The starting design was a 66-residue minibinder, two helices joined by a short loop, lying along the helices of the bacterial flagellar protein FliJ. All structures and binding effects described here were computed rather than measured, and they may be mistaken.

Target sequence: MSKLDELKKRERELLYQLEDNGKEKYRTKELIETFEGYDRASHRYQNDLWEAAYQSRYAGQLEETLLQRNQLKNQILENLSYRMDDLKKEKFRLEGDLDAVYYERRKELEREEEKRHGH

Starting design: MSLLDGADEAQKKLASTAKEIPAAIDPEIFIEFLKVEDRLAEIVDEVLEEREREERRRRRRRRRRR

This is the structural model for those sequences.
């Protein structure tokens, strides 16, 4: 297998990984938007509930449960943010690897051209 | 549309979407979030039942005064 064939194979692998990275980024972004939409809908519901319950015997229990919910919500959003950052870092690495493959391909083509003209 | 219907549908959508990206969410944190959502739903049911009982008592007191 030639050096050019190896570099072409590596290029295809990197392009596939870049495509997969983009799909994963889209899925993660869609999950963030879905969760934020769910949270907005939930807040309207919680406000109505609090207006109904703030003078009831359930007010303390409700407040504690809403605080726990908010803490877990923030952790979920933080995890999703870290995932987005990781995908961004992966994309930069893959793009750099692809640039290196393009550079090596150019060098190999120049070497092949020199061999033909030396004859 | 009841107070809970919109929240139930949004929660189902969130759970379905989250199953496709398990690496994006720590499963233990998400499970705990769903447990807290269930506990909140229980509190809502108790609050709504208490409001209904108070409405019945108010109607009965008005009839007695007349």
């Amino acid at each position: 297998m030639s050096k050019l064939d190896e570099l072409k194979k590596r290029e295809r692998e990197l392009l596939y990984q870049l495509e997969d990275n983009g799909k994963e980024k889209y899925r993660t972004k869609e999950l963030i938007e879905t969760f934020e939409g769910y949270d907005r809908a939930s807040h309207r519901y919680q406000n109505d509930l609090w207006e109904a319950a703030y003078q009831s015997r359930y007010a303390g229990q409700l407040e504690e449960t809403l605080l726990q919910r908010n803490q877990l919500k923030n952790q979920i959003l933080e995890n999703l943010s870290y995932r987005m950052d990781d995908l961004k870092k992966e994309k930069f690495r893959l793009e750099g690897d692809l640039d290196a493959v393009y550079y090596e391909r150019r060098k190999e083509l120049e070497r092949e051209e020199e061999k033909r003209h030396g004859h | 549309m009841s107070l809970l219907d919109g929240a139930d549908e949004a929660q189902k959508k969130l759970a379905s979407t989250a199953k496709e990206i398990p690496a994006a969410i720590d499963p233990e944190i998400f499970i705990e979030f769903l447990k807290v959502e269930d506990r909140l739903a229980e509190i809502v049911d108790e609050v709504l039942e208490e409001r209904e009982r108070e409405e019945r008592r108010r109607r009965r007191r008005r009839r007695r005064r007349r």

The binder's first helix ran past the target's Tyr45, Tyr38, Phe35 and Leu31, and Ile25 in its loop reached the target's Ile76 and Leu80. Its second helix returned along the target from Ile76 to Tyr58. There the binder's Phe33 sat among aromatic and aliphatic side chains, while its Glu37 hydrogen-bonded to the target's Tyr38 and formed a salt bridge with Arg69. Each new design was compared with the baseline, the best design up to that point.

With isoleucine 25 to valine and phenylalanine 33 to leucine in place, the target was predicted to be engaged better than by the starting design. In the loop, Val25 kept the target's Ile76 and Leu80 but let go of Leu31. Leu33 stayed against the target's Phe35, Tyr38, Arg69, Leu72 and Ile76, giving up Lys73. The smaller hydrophobic side chains may have let the helices settle differently, since the binder's Ala10 now reached the target's Ser42 and Tyr45. Both substitutions were carried forward.

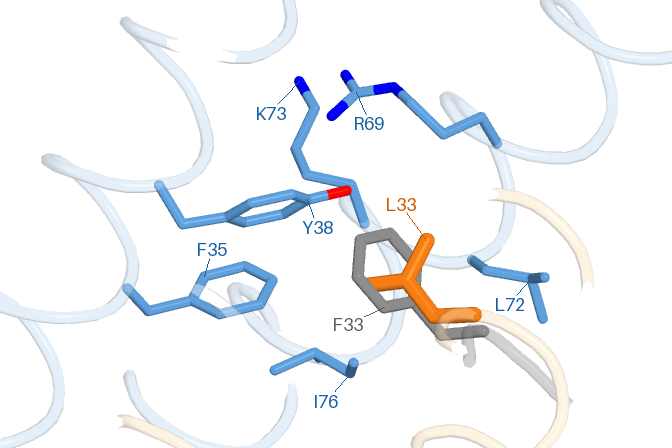
Phenylalanine 33 to leucine, with the old side chain in gray, the new one in orange, and target residues including Phe35, Tyr38 and Leu72 in blue. Throughout, dashed lines are the polar contacts of just the one model drawn; the text counts only contacts that most of the models share.

With proline 22 to tryptophan and valine 25 to tryptophan, the binder likely ranked below the baseline in predicted binding. Pro22, late in the first helix, had rested on the target's Leu31, whereas Trp22 found no stable partner. Trp25 kept the target's Ile76 and Leu80 and added Asn79, but the binder's Ala24 lost the target's Arg83. The large rings may have been hard to accommodate around the turn, and neither was kept.

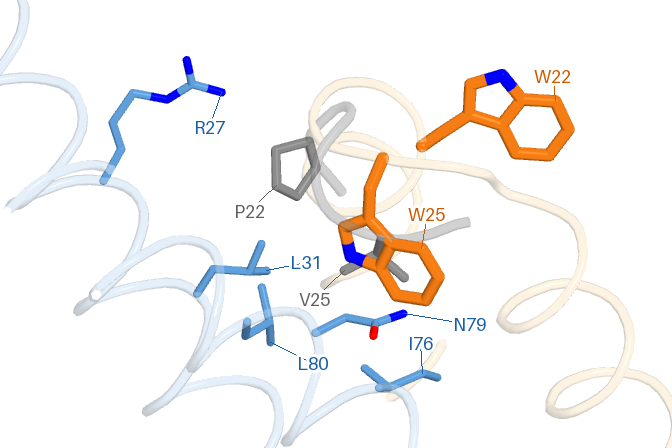
Proline 22 to tryptophan and valine 25 to tryptophan, with the target's Leu31, Ile76, Asn79 and Leu80.

Leucine 3 to isoleucine and aspartate 26 to glutamate seemed to leave predicted affinity intact. Near the binder's N-terminus, Ile3 lay against the target's Asp48 and Leu49 just as leucine had. In the loop, either acid only grazed the target's Asn79. These conservative substitutions preserved both chemistry and partners, and the baseline stayed as it was.

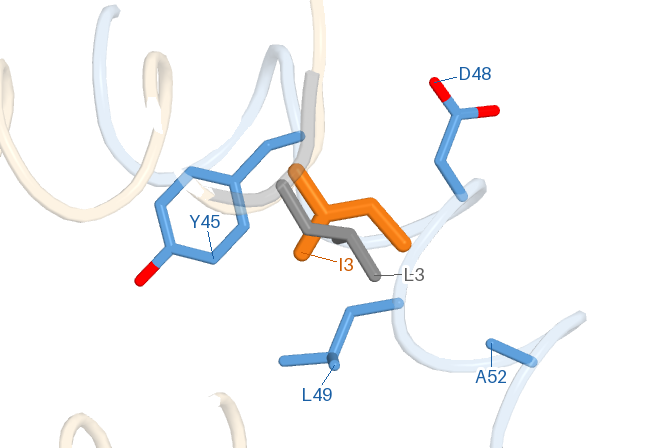
Leucine 3 to isoleucine beside the target's Tyr45, Asp48, Leu49 and Ala52.

With alanine 10 to methionine, leucine 14 to glycine and glutamate 37 to tyrosine, modelled engagement of the target was far worse than the baseline's. No reliable complex emerged, so only the old contacts offered clues. Ala10 had fitted against the target's Tyr38, Ser42 and Tyr45, and Glu37 had hydrogen-bonded to those same residues. Leu14 had covered the target's Phe35 and Tyr38. Crowding, lost hydrogen bonds or a helix loosened by glycine could each have contributed. The design was dropped.

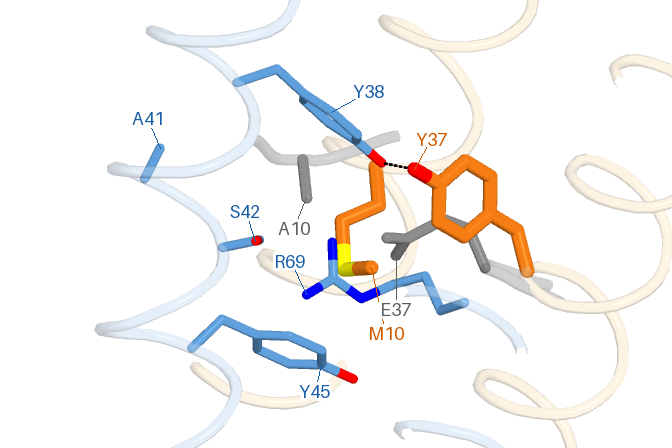
Alanine 10 to methionine and glutamate 37 to tyrosine, with the target's Tyr38, Ser42, Tyr45 and Arg69.

With alanine 24 to isoleucine and arginine 39 to lysine, the design was expected to rank above the baseline as a binder. At the end of the first helix, Ala24 had touched only the target's Arg83, while Ile24 also reached Leu80, plausibly burying more hydrophobic surface. On the second helix, Lys39 retained the positive charge and the contact with the target's Thr65, and added Gln61. The binder's Ile21 also gained the target's Phe35 and Ile76. The pair entered the baseline together, their separate contributions unknown.

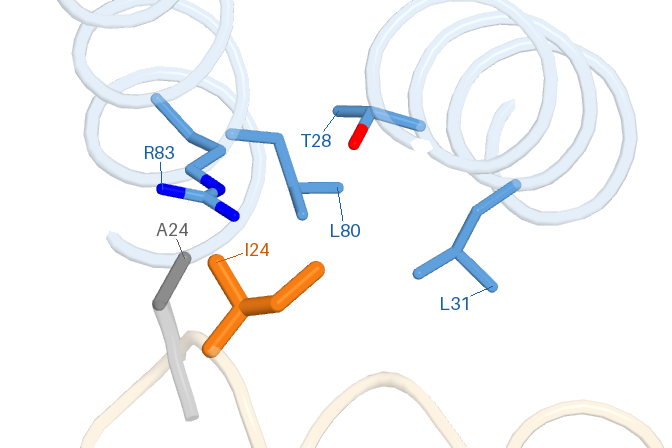
Alanine 24 to isoleucine near the target's Thr28, Leu31, Leu80 and Arg83.

Glycine 6 to serine and isoleucine 29 to tyrosine appeared to diminish predicted affinity. Ser6 settled against the target's Tyr45, which glycine had only brushed. Tyr29, early in the second helix, kept the target's Ile76 and added Gln75. The binder's Glu32 lost its hydrogen bond to the target's Gln68, but the contacts otherwise did little to explain the decline. Neither substitution was retained.

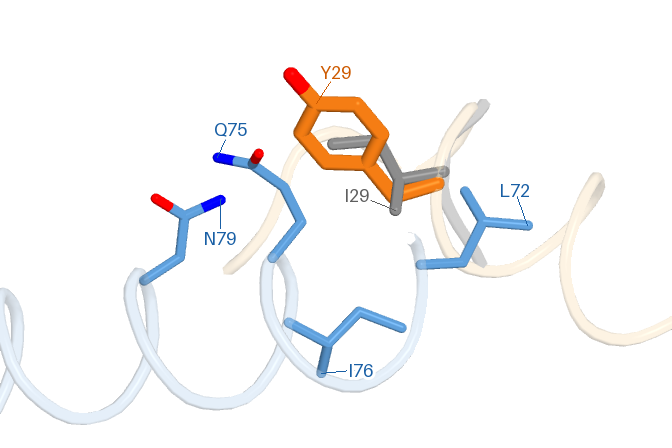
Isoleucine 29 to tyrosine beside the target's Leu72, Gln75, Ile76 and Asn79.

With threonine 17 to leucine and valine 44 to threonine, the target was predicted to be engaged about as well as by the baseline. Leu17, on the first helix, kept the target's Thr34 and traded Leu31 for Phe35. On the second helix, Val44 had packed against the target's Tyr45 and Leu49, whereas the hydroxyl of Thr44 allowed a hydrogen bond to Tyr45. The binder's Ala10 meanwhile lost the target's Tyr38, Ala41 and Tyr45. Gains and losses may have cancelled, and the baseline stood.

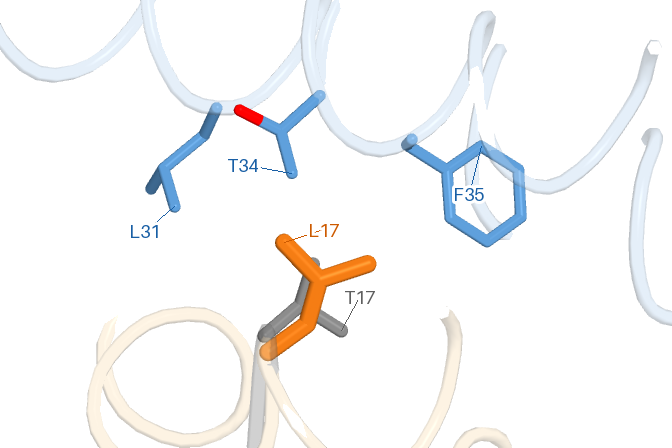
Threonine 17 to leucine with the target's Leu31, Thr34 and Phe35.

With isoleucine 24 to aspartate and glutamate 37 to tryptophan, the binder likely ranked far below the baseline, and the prediction gave no dependable placement on the target. Aspartate put a charge where Ile24 had covered the target's Leu80. Tryptophan put a bulky ring where Glu37 had hydrogen-bonded to the target's Tyr38, Ser42 and Tyr45. Either could have disrupted the fit, and both were discarded.

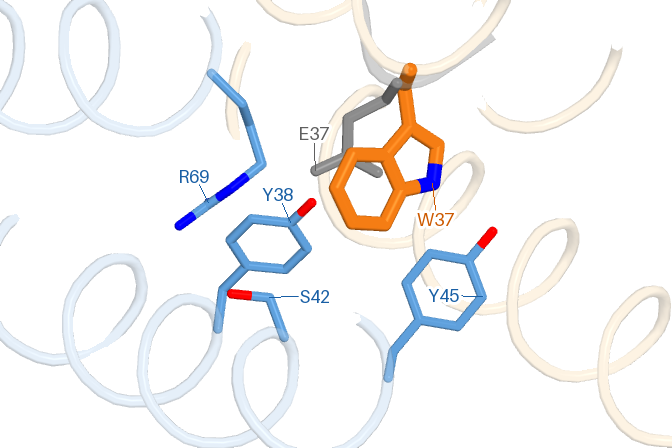
Glutamate 37 to tryptophan with the target's Tyr38, Ser42, Tyr45 and Arg69.

Glutamate 9 to glutamine, isoleucine 24 to alanine and leucine 33 to tyrosine seemed to diminish predicted affinity sharply. Neutral Gln9, on the first helix, lost both the salt bridge to the target's Arg44 and the contact with Ala41. Ala24 no longer reached the target's Leu80. Tyr33 shifted away from the target's Tyr38 and Arg69 toward Lys73 and Ile76, perhaps because a larger ring with a hydroxyl suited this mostly nonpolar pocket poorly. No single cause could be separated, and the baseline was unchanged.

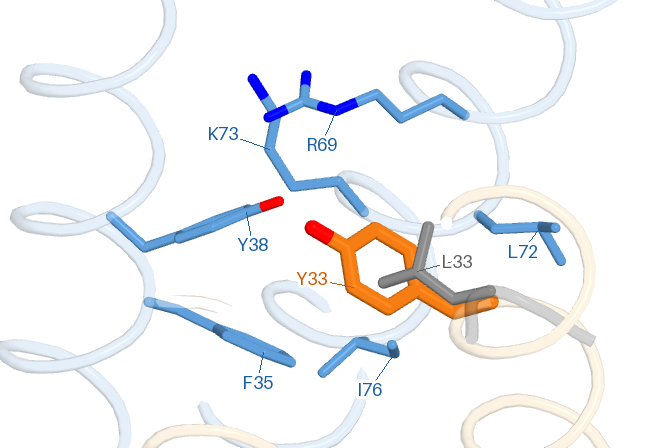
Leucine 33 to tyrosine among the target's Phe35, Tyr38, Arg69, Leu72, Lys73 and Ile76.

With threonine 17 to serine, glutamate 32 to aspartate and leucine 40 to isoleucine, the target was engaged far worse in the model than by the baseline. Ser17 only skimmed the target's Leu31 and Thr34, where threonine had packed. On the second helix, the shorter Asp32 kept the target's Leu72 but lost the hydrogen bond to Gln68. Ile40 held the target's Tyr45, Thr65 and Arg69 but missed Leu66. Each substitution was chemically mild, yet their losses of reach may have added up. None was kept.

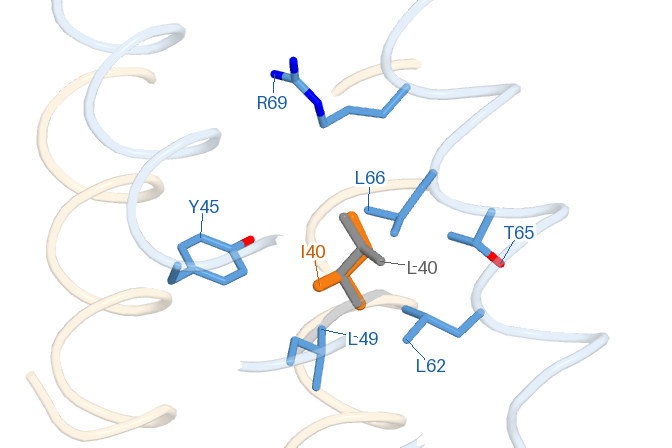
Leucine 40 to isoleucine with the target's Tyr45, Thr65, Leu66 and Arg69.

With alanine 10 to leucine and leucine 40 to isoleucine, the design was expected to rank below the baseline as a binder. Leu10 met the same target residues as alanine, Tyr38, Ala41, Ser42 and Tyr45, so its bulk brought no new partner. Ile40 again missed the target's Leu66, and this time Tyr45 too. The repeated loss suggested that leucine, which branches farther from the backbone, reached into this site better. The design was set aside.

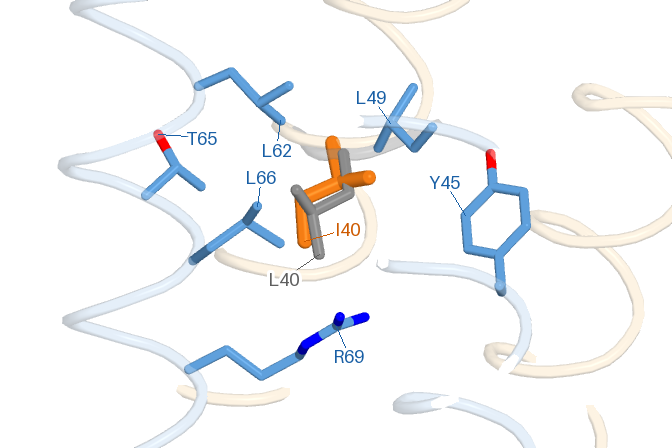
Leucine 40 to isoleucine amid the target's Tyr45, Leu49, Leu62, Thr65, Leu66 and Arg69.

Glycine 6 to glutamine, valine 36 to arginine and valine 44 to threonine appeared to enhance predicted affinity. Where glycine had hardly touched the target, Gln6 lay against Tyr45 and Asp48, hydrogen-bonding to the backbone of Tyr45 and to Asp48. On the second helix, Arg36 kept valine's contacts with the target's Gln68 and Arg69, reached Thr65 and hydrogen-bonded to Gln68. Thr44 again exchanged packing for a hydrogen bond to the target's Tyr45. Because Thr44 had earlier appeared in a design with no predicted gain, the long polar side chains were the likelier contributors, though neither was tried alone. All three were carried forward.

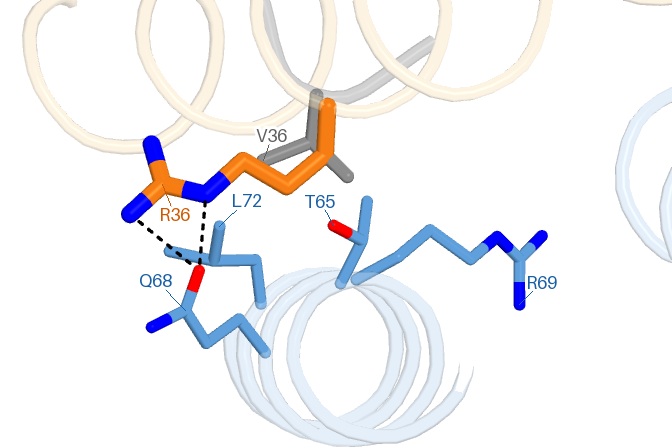
Valine 36 to arginine beside the target's Thr65, Gln68, Arg69 and Leu72.

With lysine 13 to arginine and glutamate 46 to histidine, predicted engagement of the target roughly matched the baseline's. Arg13, on the first helix, stayed against the target's Tyr38 and Ala41 and added a hydrogen bond to the backbone of Gly37. His46, on the second, still lay on the target's Tyr58 but lacked glutamate's hydrogen bond to it. The changes may have offset each other or simply mattered little, and they were not adopted.

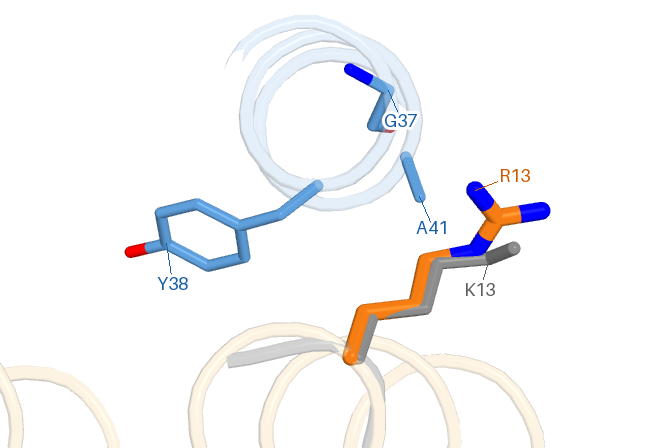
Lysine 13 to arginine with the target's Gly37, Tyr38 and Ala41.

With glutamate 9 to arginine and leucine 14 to alanine, the binder likely ranked far below the baseline in predicted binding. Arg9 had no lasting contact, whereas glutamate had touched the target's Ala41. Ala14 left the target's Phe35 and Tyr38 for Ser42 and Tyr45, and the binder's Gln6 lost its bond to the backbone of Tyr45. The first helix had apparently slid along the target. Removal of a hydrophobic anchor could explain this, as could a positive charge near the target's Arg44. The design was dropped.

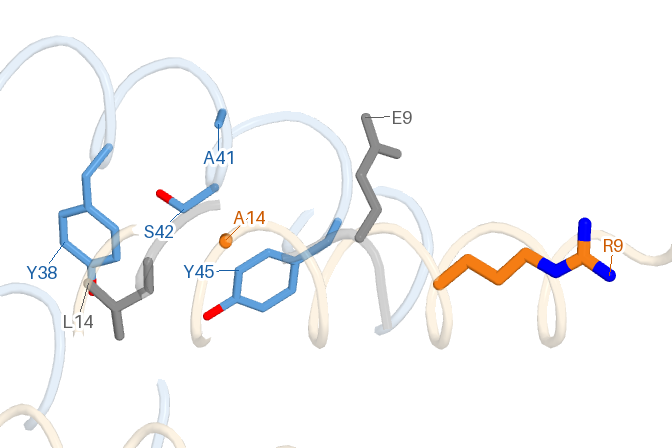
Leucine 14 to alanine and glutamate 9 to arginine, with the old binder laid onto the new pose beside the target's Tyr38, Ala41, Ser42 and Tyr45.

Threonine 17 to leucine and glutamate 46 to histidine seemed to leave computed affinity about where it was. Leu17 moved from the target's Leu31 to Thr34 and Phe35, while the binder's Leu14 lost Phe35, so one leucine may merely have taken over from another. His46 again rested on the target's Tyr58 without a hydrogen bond. Each substitution had now appeared twice with no clear effect, and the baseline remained.

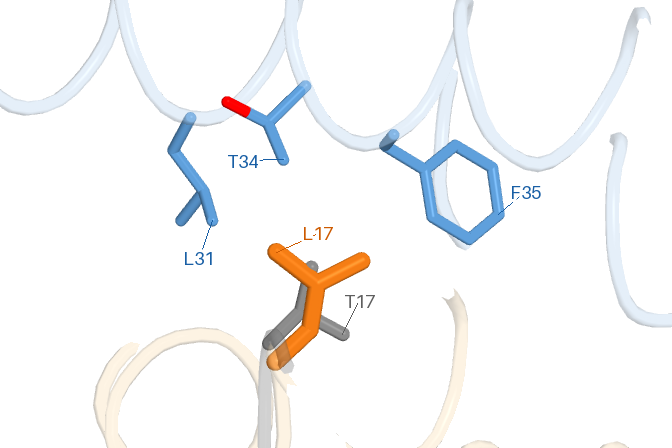
Threonine 17 to leucine next to the target's Leu31, Thr34 and Phe35.

With isoleucine 24 to glutamine and glutamate 37 to tryptophan, the target was predicted to be engaged far worse than by the baseline, and no trustworthy pose was found. Polar glutamine replaced the isoleucine that had lain on the target's Leu80 and Arg83. Tryptophan removed the carboxylate that had hydrogen-bonded to the target's Tyr38 and Ser42 and paired with Arg69. Every design with an aromatic residue at binder position 37 had lost its pose, which pointed to Glu37 as important, although other substitutions were always present. Neither change was kept.

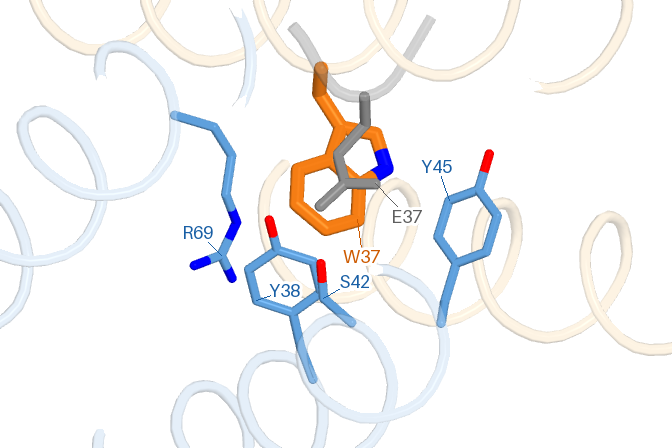
Glutamate 37 to tryptophan, with the variant laid onto the earlier design's pose beside the target's Tyr38, Ser42, Tyr45 and Arg69.

The best design overall carried Gln6, Ile24, Val25, Leu33, Arg36, Lys39 and Thr44. It was predicted to bind far better than the starting design, with a confidently modelled interface.

Final design: MSLLDQADEAQKKLASTAKEIPAIVDPEIFIELLKREDKLAEITDEVLEEREREERRRRRRRRRRR

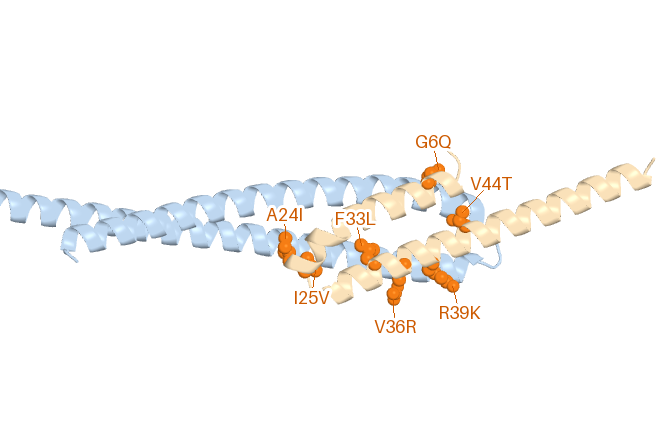
The final complex, with the target in pale blue, the binder in pale orange and the side chains that differ from the start as orange spheres.

Against FliJ, the predictions favored a hydrophobic face surrounding a well-connected acid, with the caution that substitutions were always made in groups. At its center, the binder's Glu37 met the target's Tyr38, Ser42 and Arg69. Leucines were favored at binder position 14 against the target's Phe35 and Tyr38, at 33 between its Phe35 and Leu72, and at 40 against its Tyr45 and Leu66. Around the turn, the binder's Ile21, Ile24, Val25 and Ile29 supplied aliphatic cover for the target's Ile76 and Leu80. Long polar side chains suited the edges, with the binder's Gln6 bonding to the target's Tyr45 and Asp48, Arg36 to its Gln68, and Lys39 to its Gln61. Binder positions 3, 13, 26, 44 and 46 tolerated the changes tried, and 17 accepted leucine.

The predictions disfavored designs with aromatic replacements at binder positions 22, 25, 29 or 37, tyrosine at 33, polar residues at 24, extra bulk at 10 or isoleucine at 40. They also disfavored designs that lost the acid at 9 or shortened the side chains at 14, 17 or 32.